Mutating an antibody Fv against a bacterial nuclear transport factor 2 family protein

The starting design is an antibody Fv whose heavy chain (HC) and light chain (LC) rest on helices and adjoining loops of a bacterial nuclear transport factor 2 family protein. All structures and binding outcomes here are a model's predictions, not measurements.

Target: MKKGYWFAALCLSANIVWASPAAVGKQVERLTEAMVQADAATLKSVTHSQLDYGHSSGRVETQQEFIEGLTSGASDFVKIDLQEQKITVSDDVAVVRHNLIAETNDSGKPGNVKIGVLLVWQQVDGEWKLLARQAYKI

Starting design: VH: QVQLQESGPGLVAPSQSLSITCTVSGFSLTKNYVNWVRQPPGKGLEWLGMIRSDGTEYYNSALKSRLSISKDNSKSQVFLKMNSLHTDDTARYYCARNYKMAMKYWGQGTTLTVSS VL: DIVLTQSPASLSASVGETVTITCRASGNVFAVLAWYQQKQGKSPQLLVYSASRLADGVPSRFSGSGSGTQYSLKINSLQPEDFGSYYCQHGFDEERTFGGGTKLEIK

The predicted pose of the binder on its target:
């Protein structure tokens, strides 16, 4: 058995998983539901360890601060509706824009929010992870 | 209104399999997680597993080899299957909807007796 | 997985007293901790989620507190309807576990 045959077969079986806007859209849905549930394990798995999470106020959080804000209830999404979503994929980077409409209960205080959101996703080891998020007033 | 209702066989012989159905209404299985919990007579609560909105399944590691959770989103049903039943599996079986990783909405439960 | 040690296992108290039930986790659960009340023959009812948030319809005499590995449920001014079993439950990681339970008996 020749070394070259094994080498060629391995190269031919490579899969590309990063090219589909549908795959990014599924990760957006997974992130959104994990935010509503305050599902820390899922939030950690769908976000990049270097996450830069920006609020419409200008406050910026790390991955850990983002997760702890949700698990503590300081940020509390009762439900989230995403509207007018646009996904652009370029190699291992995706840009997502949508309007986020939510019922909230931050620190036990009922509220409502309507904000614009920019998301930046990066494909890491075949999986799309949220690298950056910025909310802005609309 | 959120409701969950369990239905199962009631009585099963040892070494056979259990199948319990949780029928839900008032919420979508594509946006919510559902847990399975059991309680043997006179004993505490034991978590069995969870199915997430995206279909990902998690199990109590002590029981994982015998458990299977699945769902049908269009029928609003979640299924619990357990193989190789023992008399110690005699319990009331509940399904419950997740809320902030707690369980806010519970079914009434269905009793399983494992006996010859 | 994380083991919850709940104490005491049983407790007797009089109407009007204040009682505290504790839940110790074998690892940090980051306040992802719930408390349940269960009356005999009934499904569990959520009292507290996220360590300190009261569920809707729960009387304000119930309160939860704690962080890290140490959590408590406090019942002020105990009422006759408060007797039953109490369970803690964590939800931080992929597995859930319940505490062993506390049986509260009213004198």
């Amino acid at each position: 058995m020749k070394k070259g045959y094994w080498f060629a077969a391995l190269c031919l079986s490579a899969n590309i998983v990063w090219a589909s806007p549908a795959a990014v859209g599924k990760q957006v849905e997974r992130l959104t539901e994990a935010m509503v549930q305050a599902d820390a394990a899922t939030l950690k798995s769908v976000t990049h360890s270097q996450l830069d999470y920006g609020h419409s106020s200008g406050r910026v959080e790390t991955q850990q601060e983002f997760i702890e804000g949700l698990t503590s209830g300081a940020s509390d999404f009762v439900k989230i509706d995403l509207q007018e979503q646009k996904i652009t994929v370029s190699d291992d980077v995706a840009v997502v824009r949508h309007n986020l409409i939510a019922e909230t209960n931050d620190s036990g205080k009922p509220g409502n929010v309507k904000i614009g959101v920019l998301l930046v996703w990066q494909q890491v080891d075949g999986e799309w992870k949220l690298l950056a998020r910025q909310a802005y007033k609309i | 209104q959120v409701q969950l209702q369990e239905s199962g066989p009631g009585l099963v012989a040892p070494s056979q399999s259990l199948s319990i159905t949780c029928t839900v209404s008032g919420f979508s299985l594509t946006k919510n997680y559902v847990n399975w919990v059991r309680q043997p007579p006179g004993k505490g609560l034991e978590w069995l597993g969870m199915i997430r909105s995206d279909g990902t399944e998690y199990y109590n590691s002590a029981l994982k080899s015998r458990l299977s959770i699945s769902k049908d989103n269009s029928k609003s049903q979640v299924f619990l299957k357990m193989n190789s039943l023992h008399t110690d599996d005699t319990a009331r079986y509940y399904c419950a909807r997740n809320y902030k990783m707690a369980m806010k909405y519970w079914g009434q439960g269905t009793t399983l007796t494992v006996s010859s | 997985d994380i083991v919850l040690t709940q104490s005491p296992a049983s407790l007797s108290a009089s109407v009007g007293e204040t009682v505290t039930i504790t839940c110790r986790a074998s690892g940090n659960v980051f306040a992802v901790l719930a408390w349940y009340q269960q009356k005999q023959g009934k499904s569990p009812q959520l009292l507290v989620y996220s360590a300190s948030r009261l569920a809707d319809g729960v009387p304000s005499r119930f309160s939860g507190s704690g962080s890290g590995t140490q959590y408590s449920l406090k019942i002020n001014s105990l009422q006759p309807e408060d007797f039953g079993s109490y369970y803690c439950q964590h939800g931080f990681d992929e597995e859930r576990t319940f505490g062993g339970g506390t049986k509260l008996e009213i004198k």

Numbering is sequential along each chain, and residues without an HC or LC prefix belong to the target. HC Y33 and HC M101 lie against Q37 and D39, while HC R52 pairs with D39 and HC D54 with R30. HC K100 and LC R53 both form salt bridges to D76. LC V32 meets T71, and LC F92 meets A40. Each step is compared with the baseline, the best design so far.

Step 1 is LC F92→Y, which adds a hydroxyl to the ring resting on A40. The predicted verdict is a gain, and the variant becomes the baseline. The tyrosine still meets A40, while LC R53 loses its packing with G73 and S107. These contacts do not explain the improvement.

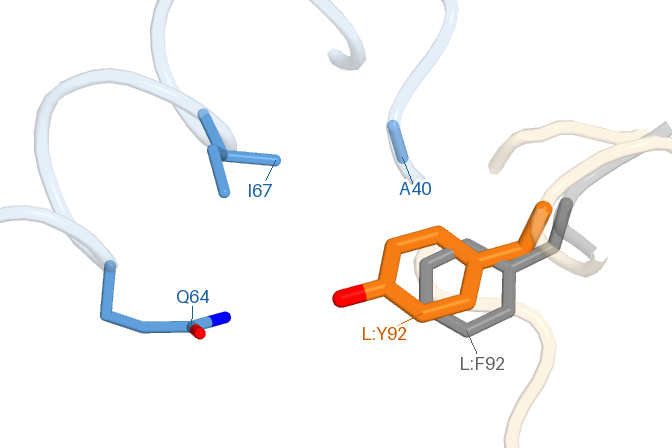
LC F92→Y, with the old side chain gray, the new one orange, and target residues A40, Q64 and I67 blue. Dashes in these pictures mark polar contacts in a single prediction; some don't hold up in repeat predictions, and the text doesn't count them.

Step 2 combines HC Y99→W, LC Y49→A and LC Y92→F. The first two tyrosines graze Q37 and D76 respectively, and the third lies on A40. The variant is predicted to bind far worse and is discarded. The framework residue LC A49 makes no lasting contact, and Q37 loses hydrogen bonds to HC N98 and the HC K100 backbone. The CDR-H3 loop may have shifted, though no single mutation can be blamed.

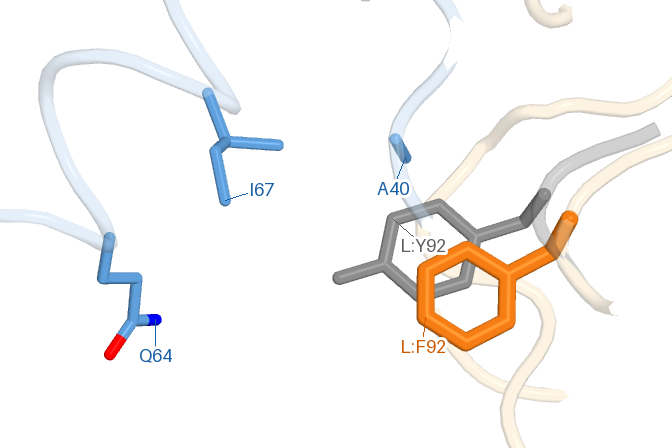
LC Y92→F with target A40, Q64 and I67.

Step 3 makes HC Y99→H, LC F30→L and LC V32→L. The tyrosine brushes Q37, the phenylalanine brushes E68 and T71, and the valine sits against T71. This set is a predicted winner for binding and is carried forward. LC L30 settles against E68 and T71, with a hydrogen bond from its backbone to T71, while the other two keep their contacts. Leucine may fit this helix better than a rigid ring, but its effect is not isolated.

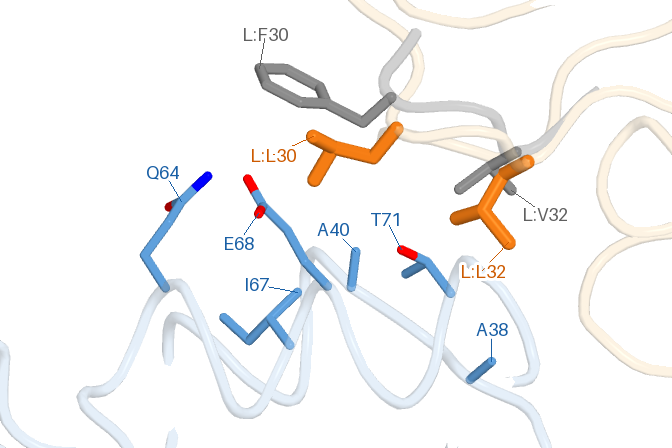
LC F30→L and LC V32→L with target I67, E68 and T71.

Step 4 makes HC Y33→V, HC D54→P and LC S50→K. The tyrosine covers Q37 and hydrogen bonds to D39, the aspartate pairs with R30, and the serine skims T71. Predicted binding falls far below the baseline, which stands. LC K50 reaches A38, T71 and the L70 backbone, but HC V33 only grazes E33 and HC P54 leaves the target. The lost grip on R30, Q37 and D39 probably outweighs the lysine's additions.

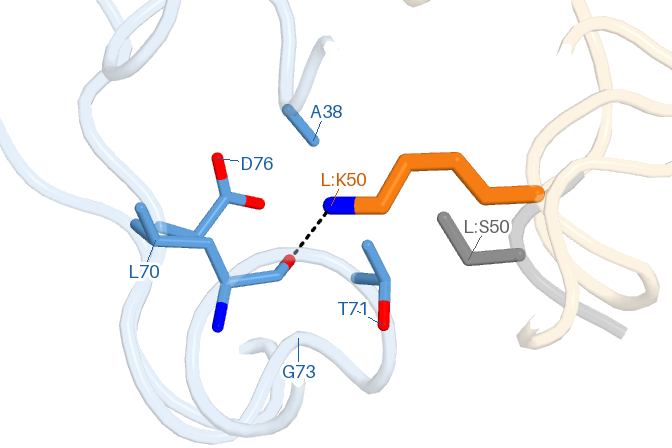
LC S50→K with target A38, L70 and T71.

Step 5 makes HC R52→L, HC Y58→R and HC N98→S. The old arginine bonds to D39 and T42 but lies near the positive R30. The tyrosine has no stable contact, and the asparagine hydrogen bonds to Q37. The variant is expected to bind better and becomes the baseline. HC R58 takes over the D39 salt bridge and T42 hydrogen bond, while HC L52 and HC S98 touch only lightly. Relocating the charge plausibly keeps the attraction while easing repulsion from R30.

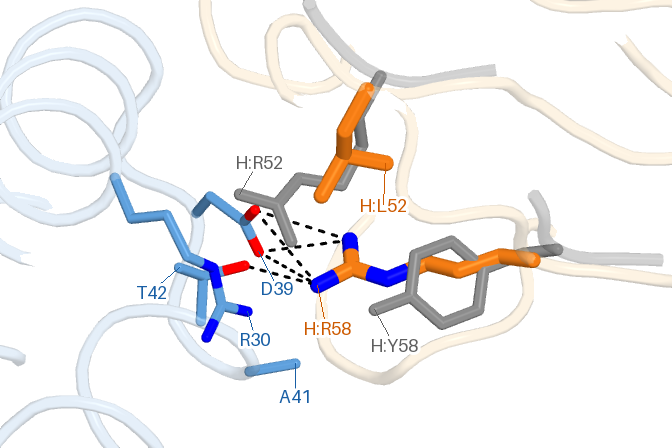
HC R52→L and HC Y58→R with target R30, D39 and T42.

Step 6 is LC L32→Y, replacing a leucine that rests on T71. The computed verdict is a large loss, so leucine stays. The tyrosine reaches A40 as well as T71, but the HC K100 backbone loses its hydrogen bond to Q37. The ring is probably too bulky here, gaining contact at the expense of the neighboring fit.

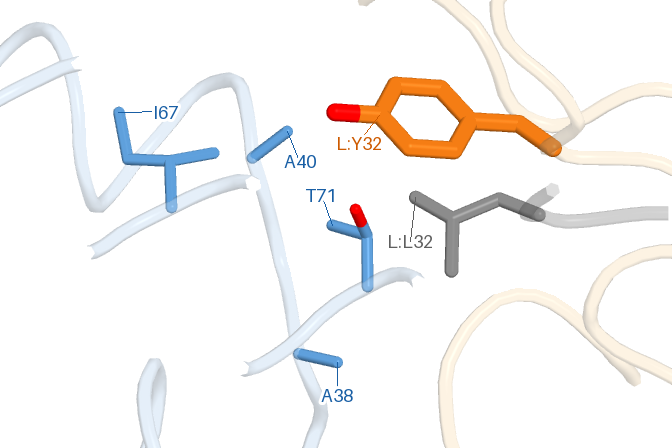
LC L32→Y with target A38, A40 and T71.

Step 7 makes HC K31→M, HC K100→W and LC Y92→R. HC K31 grazes E33 and LC Y92 covers A40. HC K100 pairs with D76 and hydrogen bonds to Q37 and the V36 and F77 backbones. The variant is modelled to bind far worse and is dropped. The tryptophan spreads over A38, L70, T71, G73 and D76 without those polar bonds, and LC R92 loses A40. Losing the lysine's network is a likely cause, since a neutral ring cannot replace an ammonium group.

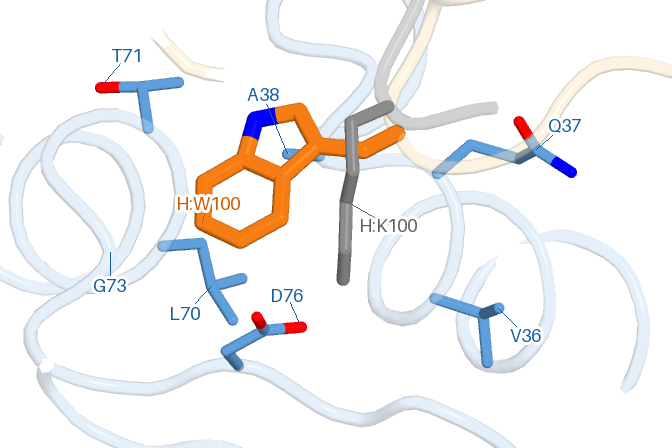
HC K100→W with target V36, Q37, T71 and D76.

Step 8 makes HC L52→Y, LC L30→F and LC Y92→F. The old residues respectively skim D39 and T42, lie against E68 and T71, and cover A40. The set is a heavy loser for predicted binding and is not kept. LC F30 gives up the helix packing, and HC R58 loses both D39 and T42. The new HC Y52 may crowd that arginine.

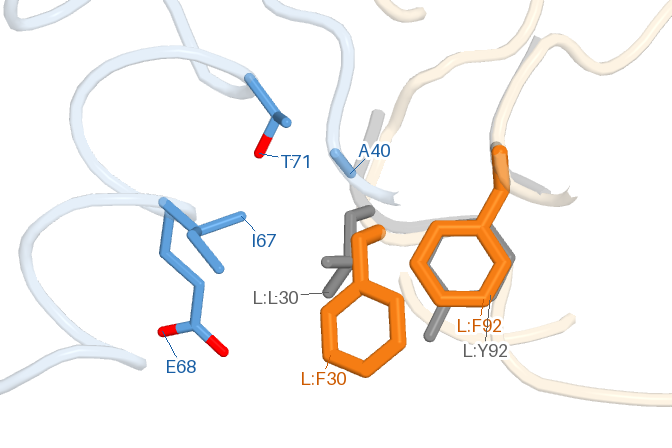
LC L30→F and LC Y92→F with target A40, E68 and T71.

Step 9 makes HC D54→L, LC Y92→G and LC E94→K. The aspartate pairs with R30, the tyrosine covers A40, and the glutamate brushes A41. Predicted binding is about level, so the baseline stands. HC L54 lies against E29 and R30, HC S53 gains contact with E33, and LC G92 scarcely reaches A40. New packing may offset the lost salt bridge.

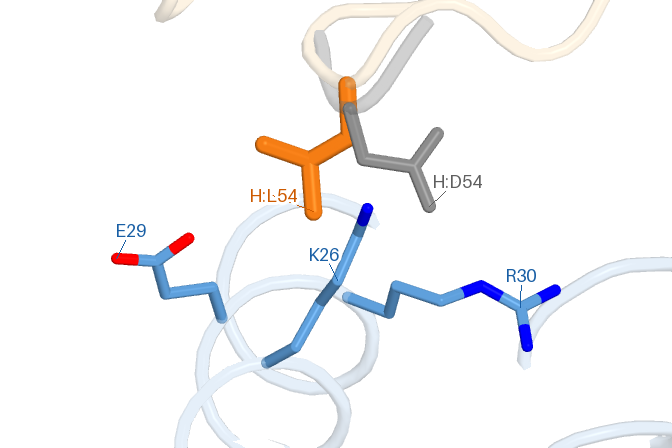
HC D54→L with target K26, E29 and R30.

Step 10 makes HC L52→S, LC L32→F and LC R53→L. HC L52 skims D39 and T42, LC L32 meets T71, and LC R53 bonds to D76 and the G73 backbone. The variant is expected to bind far worse and is discarded. LC L53 makes neither bond, and although LC F32 keeps T71, the HC K100 backbone releases Q37. Both the missing charge and the bulky ring may contribute.

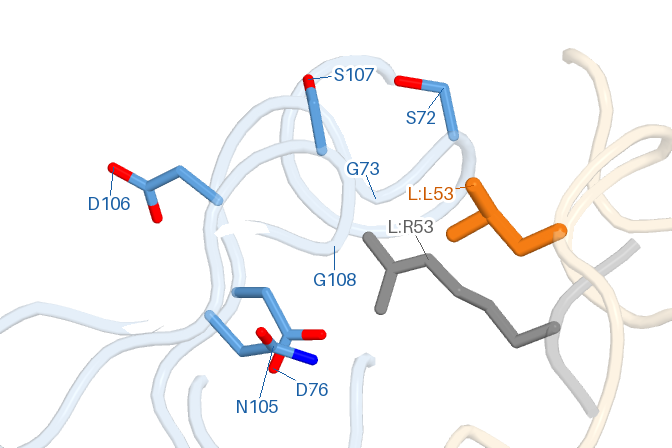
LC R53→L with target S72, G73 and D76.

Step 11 makes HC S98→A, LC L32→V and LC R53→E. The serine grazes Q37, the leucine meets T71, and the arginine holds G73 and D76. The predicted verdict is a loss, leaving the baseline unchanged. The first two positions keep their contacts, but LC E53 only brushes S107 and G108. An acid is probably a poor neighbor for the acidic D76.

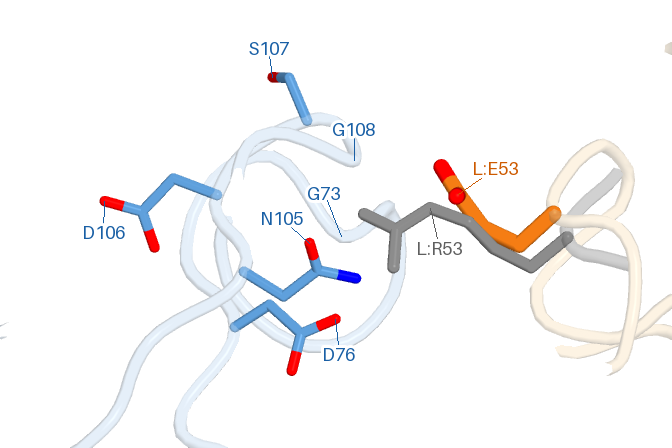
LC R53→E with target D76, S107 and G108.

Step 12 is HC M101→Y. The methionine lies across Q37 and D39 and shares a backbone hydrogen bond with Q37. The variant is predicted to bind far worse, so methionine stays. The tyrosine hardly reaches Q37, the HC K100 backbone loses Q37, and LC Y92 loses its packing with A40. A rigid ring apparently cannot occupy the flexible chain's space.

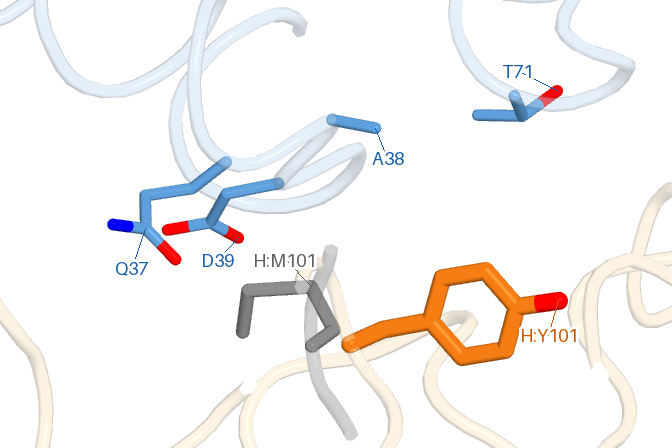
HC M101→Y with target Q37, A38 and D39.

Step 13 is HC M101→Q, replacing the same methionine on Q37 and D39. It is neutral for predicted binding and is not adopted. Glutamine keeps the D39 packing and hydrogen bonds to the Q37 backbone, which suggests that a slender shape matters more than hydrophobicity. The HC K100 backbone bond to Q37 disappears here too, so its loss alone need not be costly.

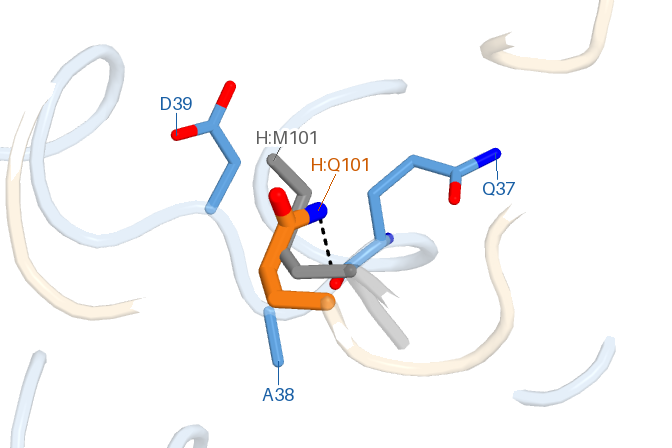
HC M101→Q with target Q37, A38 and D39.

Step 14 makes HC Y33→R, HC S98→H and HC M101→R. The tyrosine and methionine both lie on Q37 and D39, and the serine grazes Q37. Predicted binding drops below the baseline, which stands. HC R33 forms salt bridges with E33 and D39, and HC R101 turns toward D76, but HC D54 loses R30. The new charge pairs may not repay the displaced contacts and the cost of stripping water from arginine.

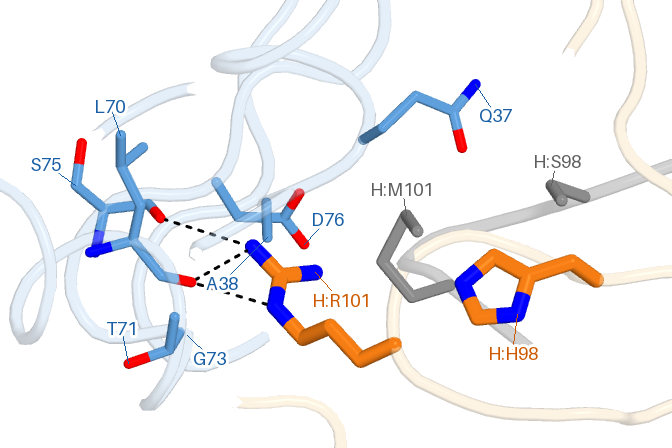
HC M101→R and HC S98→H with target Q37, L70, S75 and D76.

Step 15 makes HC L52→K, LC L32→G and LC Y92→F. The old residues respectively skim D39 and T42, meet T71, and cover A40. The variant is expected to bind about as well and is not kept. HC K52 bonds to D39 and T42, while HC R58 and HC D54 lose their salt bridges. LC G32 hardly meets T71, and LC F92 gains a backbone hydrogen bond with A41. The gains and losses seem to cancel.

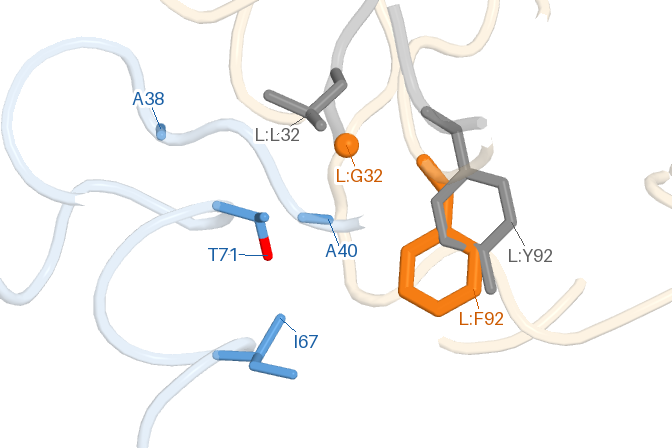
LC Y92→F and LC L32→G with target A40, I67 and T71.

Step 16 is LC Y92→A, removing the ring that covers A40. The computed verdict is neutral, and tyrosine stays. Alanine only brushes A40 and A41, so the ring appears dispensable in this background.

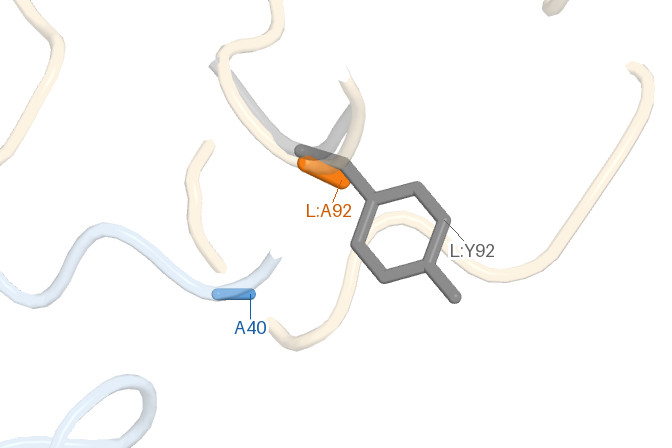
LC Y92→A with target A40.

The best design is the baseline set in step 5, predicted to bind far better than the start, with a confidently modelled interface. It carries HC R52→L, HC Y58→R, HC N98→S, HC Y99→H, LC F30→L, LC V32→L and LC F92→Y.

Final design: VH: QVQLQESGPGLVAPSQSLSITCTVSGFSLTKNYVNWVRQPPGKGLEWLGMILSDGTERYNSALKSRLSISKDNSKSQVFLKMNSLHTDDTARYYCARSHKMAMKYWGQGTTLTVSS VL: DIVLTQSPASLSASVGETVTITCRASGNVLALLAWYQQKQGKSPQLLVYSASRLADGVPSRFSGSGSGTQYSLKINSLQPEDFGSYYCQHGYDEERTFGGGTKLEIK

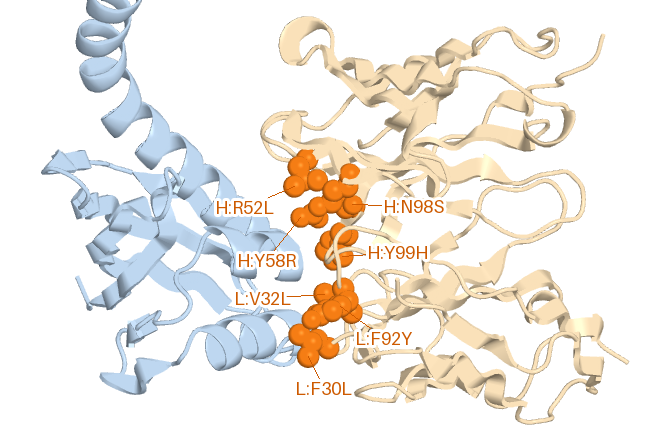
The final complex, with the target pale blue, the binder pale orange, and side chains that differ from the start as orange spheres.

The predictions favor positive side chains placed at the target's two contacted aspartates. HC K100 and LC R53 meet D76 and bond to nearby backbone, while HC R58 meets D39 and T42 clear of R30. Against Q37 and D39, they favor tyrosine at HC 33 and a slender, flexible methionine or glutamine at HC 101. The helix bearing E68 and T71 suits leucines at LC 30 and LC 32. Many of these preferences rest on combined mutations. HC 54 appears to accept aspartate or leucine against R30, and LC 92 tolerates alanine as well as tyrosine.

The clearest things to avoid are aromatic rings at LC 32 and HC 101. Every variant that replaces HC Y33, HC K100 or LC R53 is also predicted to bind worse, even where the replacement reaches more of the target.